# Editing a nanobody against an NADPH-dependent FMN reductase

The target was an NADPH-dependent FMN reductase from Pseudomonadota.

Target sequence: MSLSVFALNCTLKPSPNDSSCELLLRQALGAFAERGAYGELLRAVDFNIKPGVSSDEGDGDDWPLLRSKILAADIFLLGTPIWLGHPSSVCQRVLERLDALLGETDDVGRMLSYGTVAGVAVVGNEDGAHHVSAQIFQGLNDLAFRWRPTP

Starting nanobody, numbered sequentially along its chain: EVQLVESGGGLVQPGRSLTLSCAASGFISRADPMGWYRQAPGKQRELVALIVGISTYYADSVKGRFTISRDNAKNSIYLQMNSLRPEDTALYYCAKRRYWSGPDDLDDVDYWGQGTQVTVSS

Co-folded model of the target and the binder:
Amino acid sequence: MSLSVFALNCTLKPSPNDSSCELLLRQALGAFAERGAYGELLRAVDFNIKPGVSSDEGDGDDWPLLRSKILAADIFLLGTPIWLGHPSSVCQRVLERLDALLGETDDVGRMLSYGTVAGVAVVGNEDGAHHVSAQIFQGLNDLAFRWRPTP
Amino acid sequence: EVQLVESGGGLVQPGRSLTLSCAASGFISRADPMGWYRQAPGKQRELVALIVGISTYYADSVKGRFTISRDNAKNSIYLQMNSLRPEDTALYYCAKRRYWSGPDDLDDVDYWGQGTQVTVSS
Repeated sequence: MSLSVFALNCTLKPSPNDSSCELLLRQALGAFAERGAYGELLRAVDFNIKPGVSSDEGDGDDWPLLRSKILAADIFLLGTPIWLGHPSSVCQRVLERLDALLGETDDVGRMLSYGTVAGVAVVGNEDGAHHVSAQIFQGLNDLAFRWRPTP
Repeated sequence: EVQLVESGGGLVQPGRSLTLSCAASGFISRADPMGWYRQAPGKQRELVALIVGISTYYADSVKGRFTISRDNAKNSIYLQMNSLRPEDTALYYCAKRRYWSGPDDLDDVDYWGQGTQVTVSS
């Protein structure tokens, strides 16, 4: 009933520049909203996401804010354009920061990501989209997100 | 629940400055897109400035004259308005947005303030 969705757009240009990935993510959020889910959408490049594999890389690192939104959501949508057949460098940075979840569990030994379903939204040609979706799926599955492929 | 209260409006002469403040009653972080909007009589409400994370946006009509800022410790956002012109006369609103999108997408606003009047006249 009161499901929450958090979408993170890994496009390269900051808000409010146009983004095809944003359009795709907003369509997905619209479908969830028709079912009563509350959605939020942010661009990763609007935040200072320091490189690293820890949950907090110290001074000026905005990752803890984004991490808390991801873990608090019932559904996490990770969106990326395709560049040279790969997810954006921004998306790769996000995946690297999510690596810290491998060492974190709740009081009953489940990974903190257990309660969140992850999905992927990819914008690009058909062959690149399949390849990039598989890369992201493998990474998210290794982090124990429960996930569904996007349509 | 978030309540937004604007202050700092008033009557000023052209060329002068004003600072608008928006105090929030609920927690607001750098991850929350916040904006200032304005509505002149008979006109549609328009985005003036937006802040999210490290990114800011300004409408072309105010670029170089207005500056949006955020003080997380005071749970507030501000709009510094310099070199004011008569066409800046409007009711100014603080807003918290759910999504970042283009300037004309008012449906993405979660919460509006009550507004503070700015009047620029000689």

Every structure and binding outcome here came from a computed prediction of the interface; none was measured.

## Contacts around target P16 and D46

The first variant carried W100F in CDR3, where W100 had hydrogen-bonded to target S15 and rested against S15 and P16. For the binder in complex with the target, this was predicted to be an affinity-neutral change. F100 kept the packing without the hydrogen bond, which suggested that the bond contributed little. The starting design remained the running best.

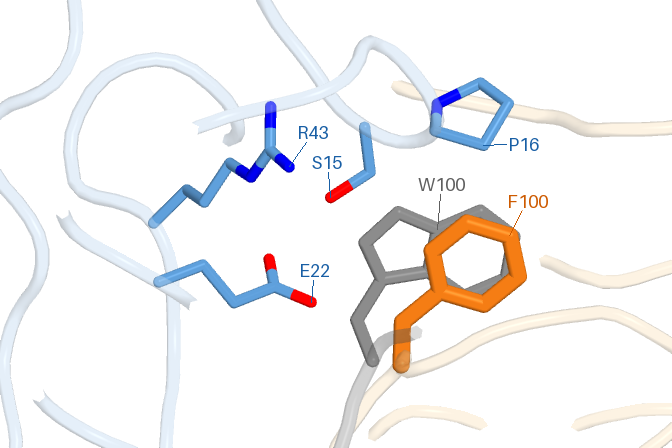
W100F beside target S15, P16, E22 and R43, with the old side chain gray, the new one orange and target residues blue. Here and below, any dashes link polar atoms that lie close in one sampled model; the description keeps to bonds found in a majority of the models.

In CDR2, S55T replaced a serine that touched and hydrogen-bonded to target D46. The variant seemed, in the prediction, to bind about as strongly as the running best and was not kept. Threonine preserved both interactions, probably because it also carries a hydroxyl, although binder W100 lost contact with target P16.

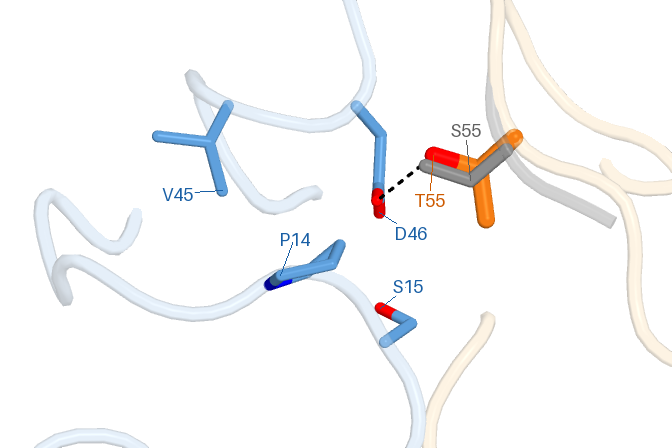
S55T beside target P14, S15, V45 and D46.

P33I+S55R changed the same serine along with a CDR1 proline that lay against target L42. Predicted binding was enhanced, and the variant became the running best. I33 still touched L42, while R55 formed a salt bridge with target D46, hydrogen-bonded to the V45 backbone and reached P14. Elsewhere, binder S101 gained a hydrogen bond to target E22, and binder D105 lost its salt bridge to target R26. A long, positive side chain plausibly suited D46, but neither edit was tested alone.

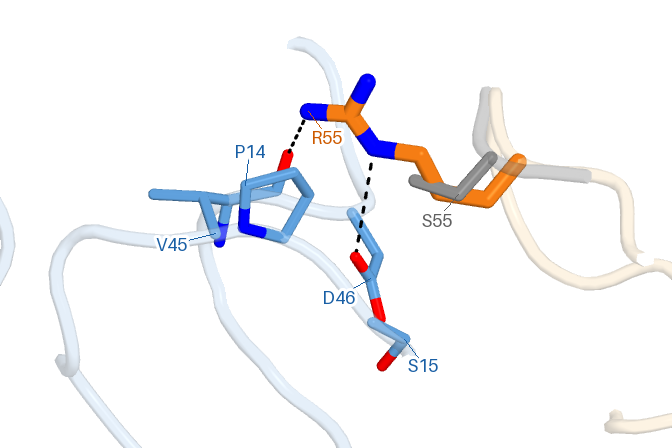
S55R beside target P14, S15, V45 and D46.

## The target's Y38–R43 strand and nearby helices

I54Y+R98I altered two residues that made backbone-to-backbone hydrogen bonds. In CDR2, I54 bonded to and touched target D46; in CDR3, R98 bonded to target L41 and touched Y38 and E40. The modelled complex bound less tightly than the running best, so the pair was dropped. Both backbone bonds survived, and Y54 reached target F47, N48, G60 and D62. However, I98 lacked the arginine's packing, and binder Y99 lost contact with target L29 and E40. These losses may have outweighed the gains.

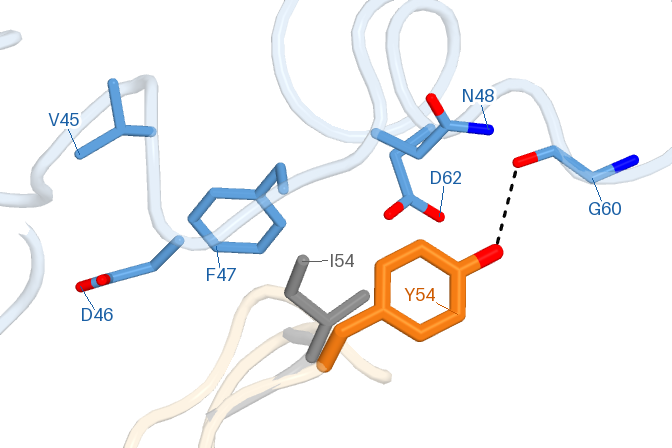
I54Y beside target D46, F47, N48, G60 and D62.

A31Y+S101R replaced a CDR1 alanine nestled against target F47 and K69, and a CDR3 serine hydrogen-bonded to target E22 and R26. This was predicted to be a strongly affinity-reducing change and was discarded. The variant could not be placed reliably on the target, leaving its contacts unknown. Either larger side chain might have crowded the interface.

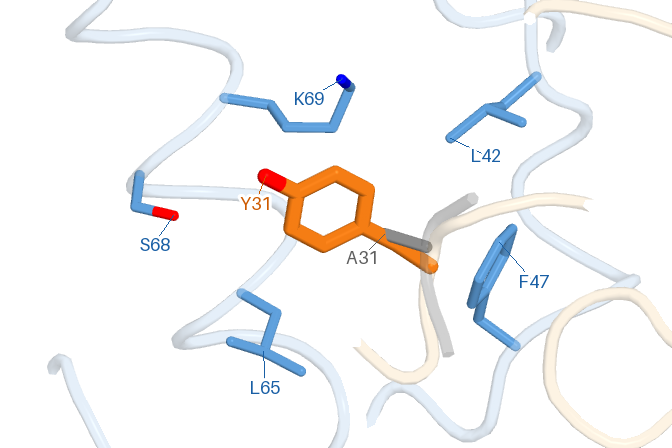
A31Y beside target L42, F47, L65 and K69.

D32E+R98G lengthened a CDR1 aspartate, which formed a salt bridge with target K69 near the like-charged E40, and removed the R98 side chain from target Y38 and E40. The variant was predicted to bind less strongly than the running best and was set aside. E32 retained both the attraction and the repulsion, while G98 kept only the backbone bond to target L41. Lost packing or a more flexible CDR3 could explain the result, though D32E may have contributed.

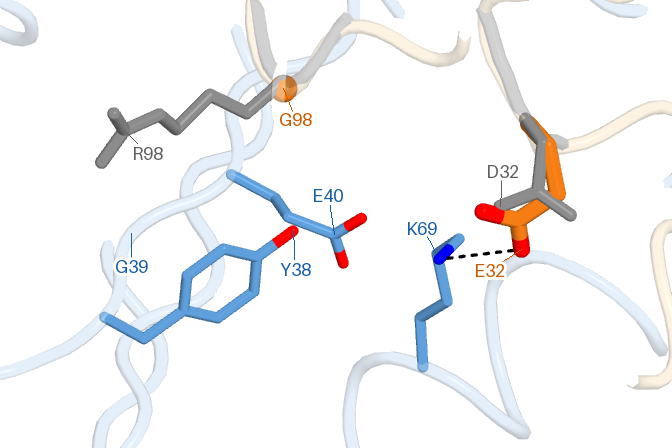
D32E+R98G beside target Y38, G39, E40 and K69.

Next, Y99M was examined in CDR3, where the tyrosine lay against target R26, L29, E40 and L41. Computed binding was enhanced, and the edit joined the running best. M99 touched only R26 and L41, so the contacts alone did not explain the gain. A flexible, nonpolar side chain may have fitted between helix and strand more comfortably than a rigid ring.

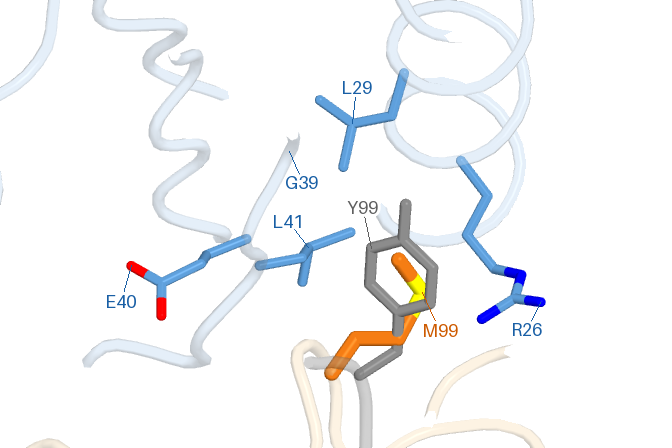
Y99M beside target R26, L29, E40 and L41.

## Charged residues across the interface

R55Y replaced the CDR2 arginine that paired with target D46, bonded to the V45 backbone and touched P14. The predicted complex bound far less tightly than the running best, so R55 stayed. Tyrosine still touched P14 and D46 but made neither the salt bridge nor the hydrogen bond, and binder I54 lost its packing against D46. This single edit suggested that arginine's polar interactions mattered more than its bulk.

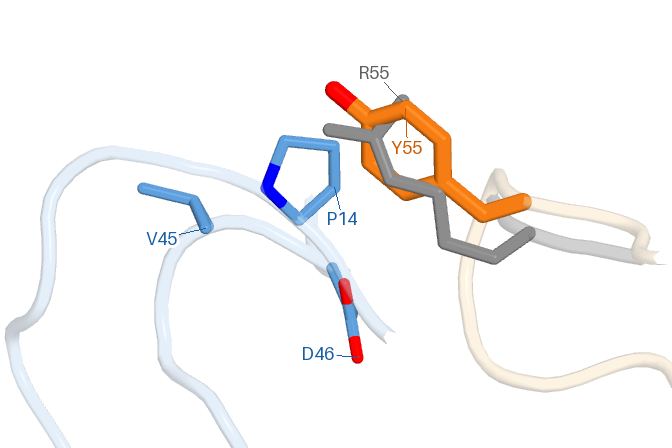
R55Y beside target P14, V45 and D46.

Within CDR3, K96A+S101Y changed a lysine that formed a salt bridge with target E40 and the serine bonded to target E22 and R26. The change was computed to reduce affinity greatly and was rejected. No dependable arrangement of the complex emerged. Loss of the charge pair, a bulky ring at position 101, or both could have been responsible.

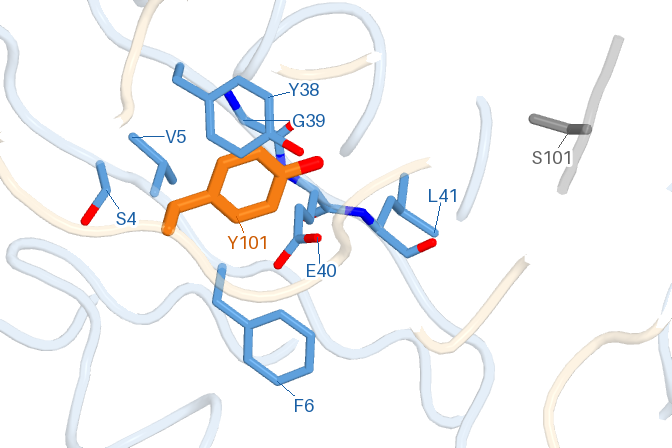
S101Y, with the variant laid onto the earlier design's pose, beside target Y38, G39, E40 and L41.

R30K exchanged one positive residue for another in CDR1, where R30 formed a salt bridge with target D62. The variant appeared, as modelled, to bind about as strongly as the running best and was not carried forward. K30 kept the bridge and lay against target D62 and L65, suggesting that either positive side chain could serve.

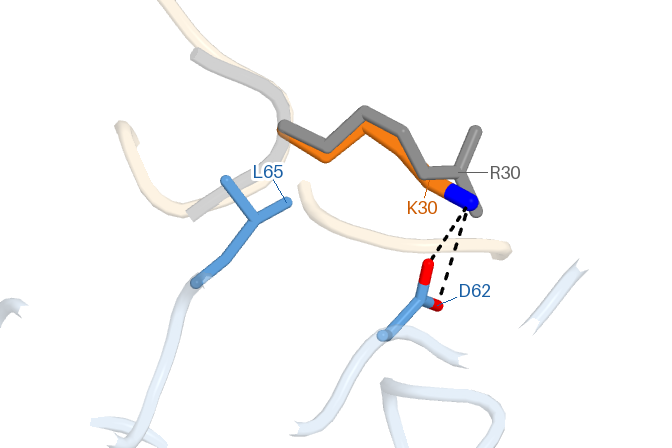
R30K beside target D62 and L65.

G53F+S101H put rings in place of a CDR2 glycine that only grazed target D46 and F47, and the serine bonded to target E22 and R26. Predicted binding was sharply diminished, and neither edit was kept. The binder's position was too uncertain to assign contacts. Crowding at either site was plausible, as was a need for glycine's backbone freedom.

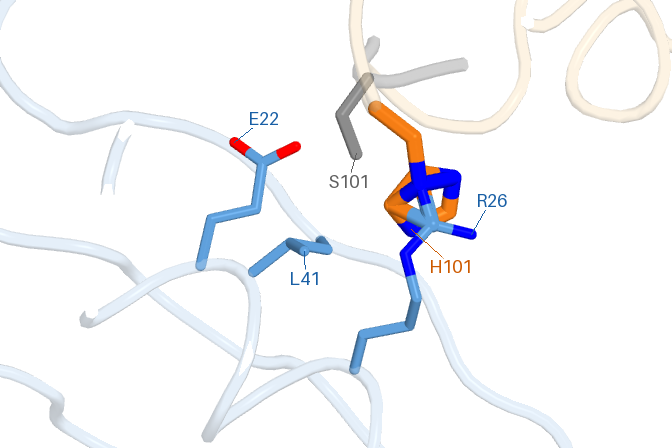
S101H beside target E22, R26 and L41.

D105K+D108M removed two CDR3 acids: D105 brushed target R26, and D108 formed a salt bridge with it. The modelled complex bound about as tightly as the running best, which stayed unchanged. Neither new residue made a lasting contact with the target. The bridge thus seemed dispensable, perhaps because water competes well for exposed charges.

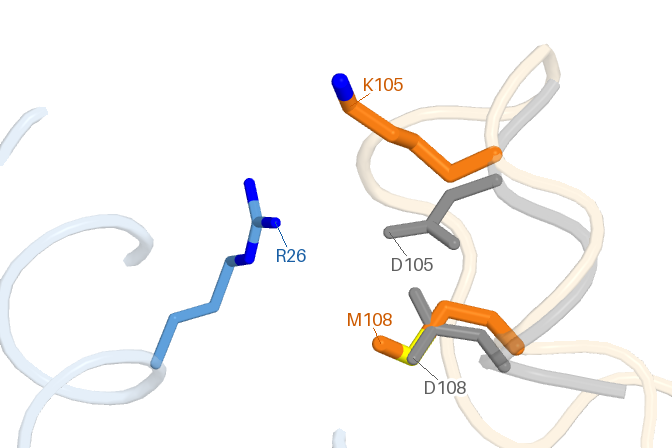
D105K+D108M beside target R26.

## The target loops at P14–N17 and F47

W100F+S101N changed neighbouring CDR3 residues, the tryptophan resting on target S15 and P16 and the serine bonded to target E22 and R26. This was predicted to be an affinity-enhancing change, and both edits entered the running best. F100 preserved the packing. N101 gave up serine's hydrogen bonds to the E22 and R26 side chains but kept the backbone bond with R26, touched P16 and E22, and bonded to the backbone of target P16 and N17. Binder R98 lost contact with target E40. Since W100F alone had been neutral, the asparagine amide was the likelier cause, although that earlier test used a different background.

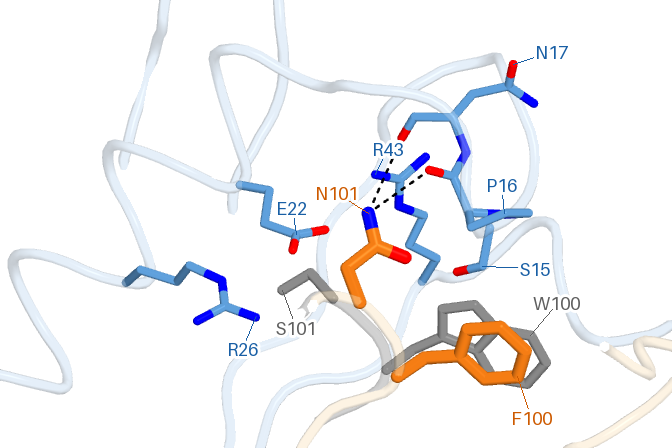
W100F+S101N beside target S15, P16, N17, E22 and R26.

R55P+N101H replaced the arginine paired with target D46 and the asparagine bonded to target P16 and N17. The variant was predicted to bind far less strongly than the running best and was dropped. P55 made no persistent target contact, H101 kept only the backbone bond with target R26, and binder F100 lost contact with target S15. Both edited sites had lost polar interactions, so either could have driven the decline.

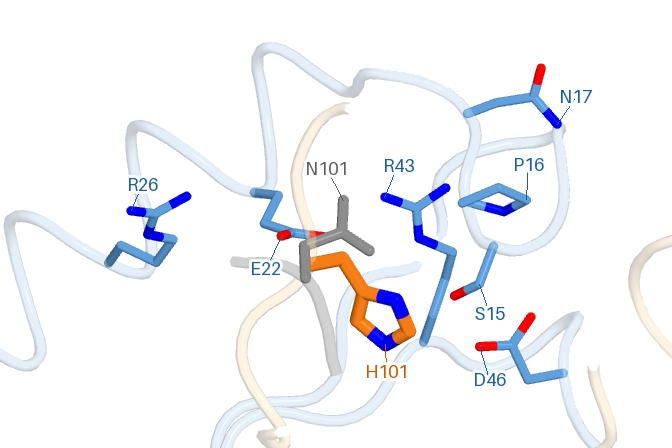
N101H beside target S15, P16, N17, E22 and R26.

V52G removed a CDR2 side chain that leaned against target F47. Computed binding was greatly diminished, so V52 was retained. Glycine made no stable contact with the target. Valine probably supplied important hydrophobic packing and may also have steadied the loop.

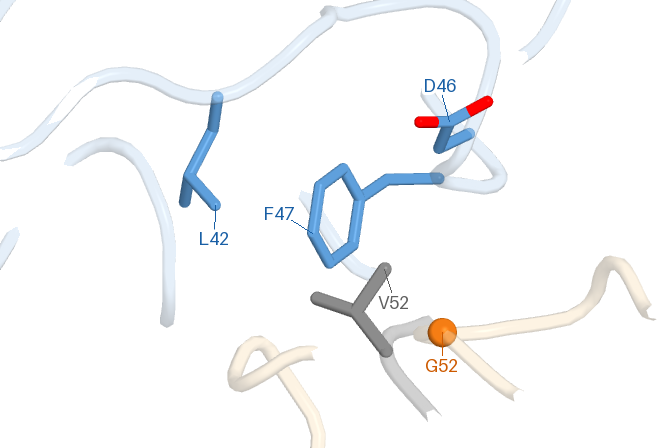
V52G beside target L42, D46 and F47.

## The whole interface

The overall best design carried P33I+S55R+Y99M+W100F+S101N. It was predicted to bind far more strongly than the starting nanobody, and its interface was modelled with confidence.

Final sequence: EVQLVESGGGLVQPGRSLTLSCAASGFISRADIMGWYRQAPGKQRELVALIVGIRTYYADSVKGRFTISRDNAKNSIYLQMNSLRPEDTALYYCAKRRMFNGPDDLDDVDYWGQGTQVTVSS

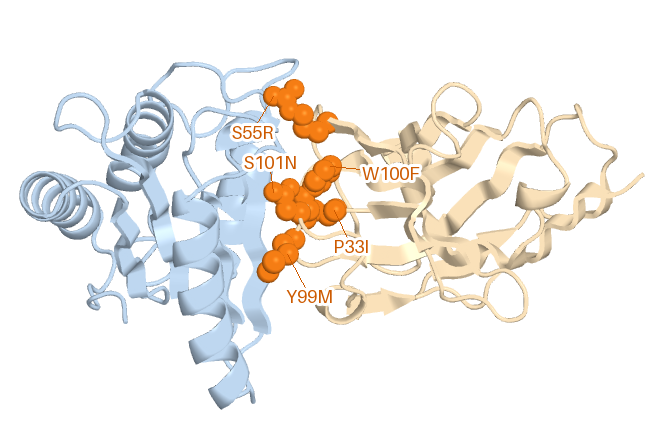
The final complex, with the target pale blue, the binder pale orange and side chains that differ from the start as orange spheres.

In CDR2, the predictions favored a hydrophobic valine at binder position 52 against target F47, and an arginine at 55 that reached target D46 and the V45 backbone. Single edits at these sites caused large losses in predicted binding.

In CDR3, they favored methionine at 99 against target R26 and L41, an aromatic ring at 100 over target S15 and P16, and a compact polar residue at 101, probably best asparagine. In CDR1, either arginine or lysine at 30 suited target D62, while the separate value of binder I33 remained untested. The acids at binder positions 105 and 108 appeared optional.

The predictions disfavored every variant that placed a ring or arginine at binder position 101 or removed binder R98 from the target strand. Those edits always came with others, so keeping position 101 compact and retaining R98 were cautious inferences.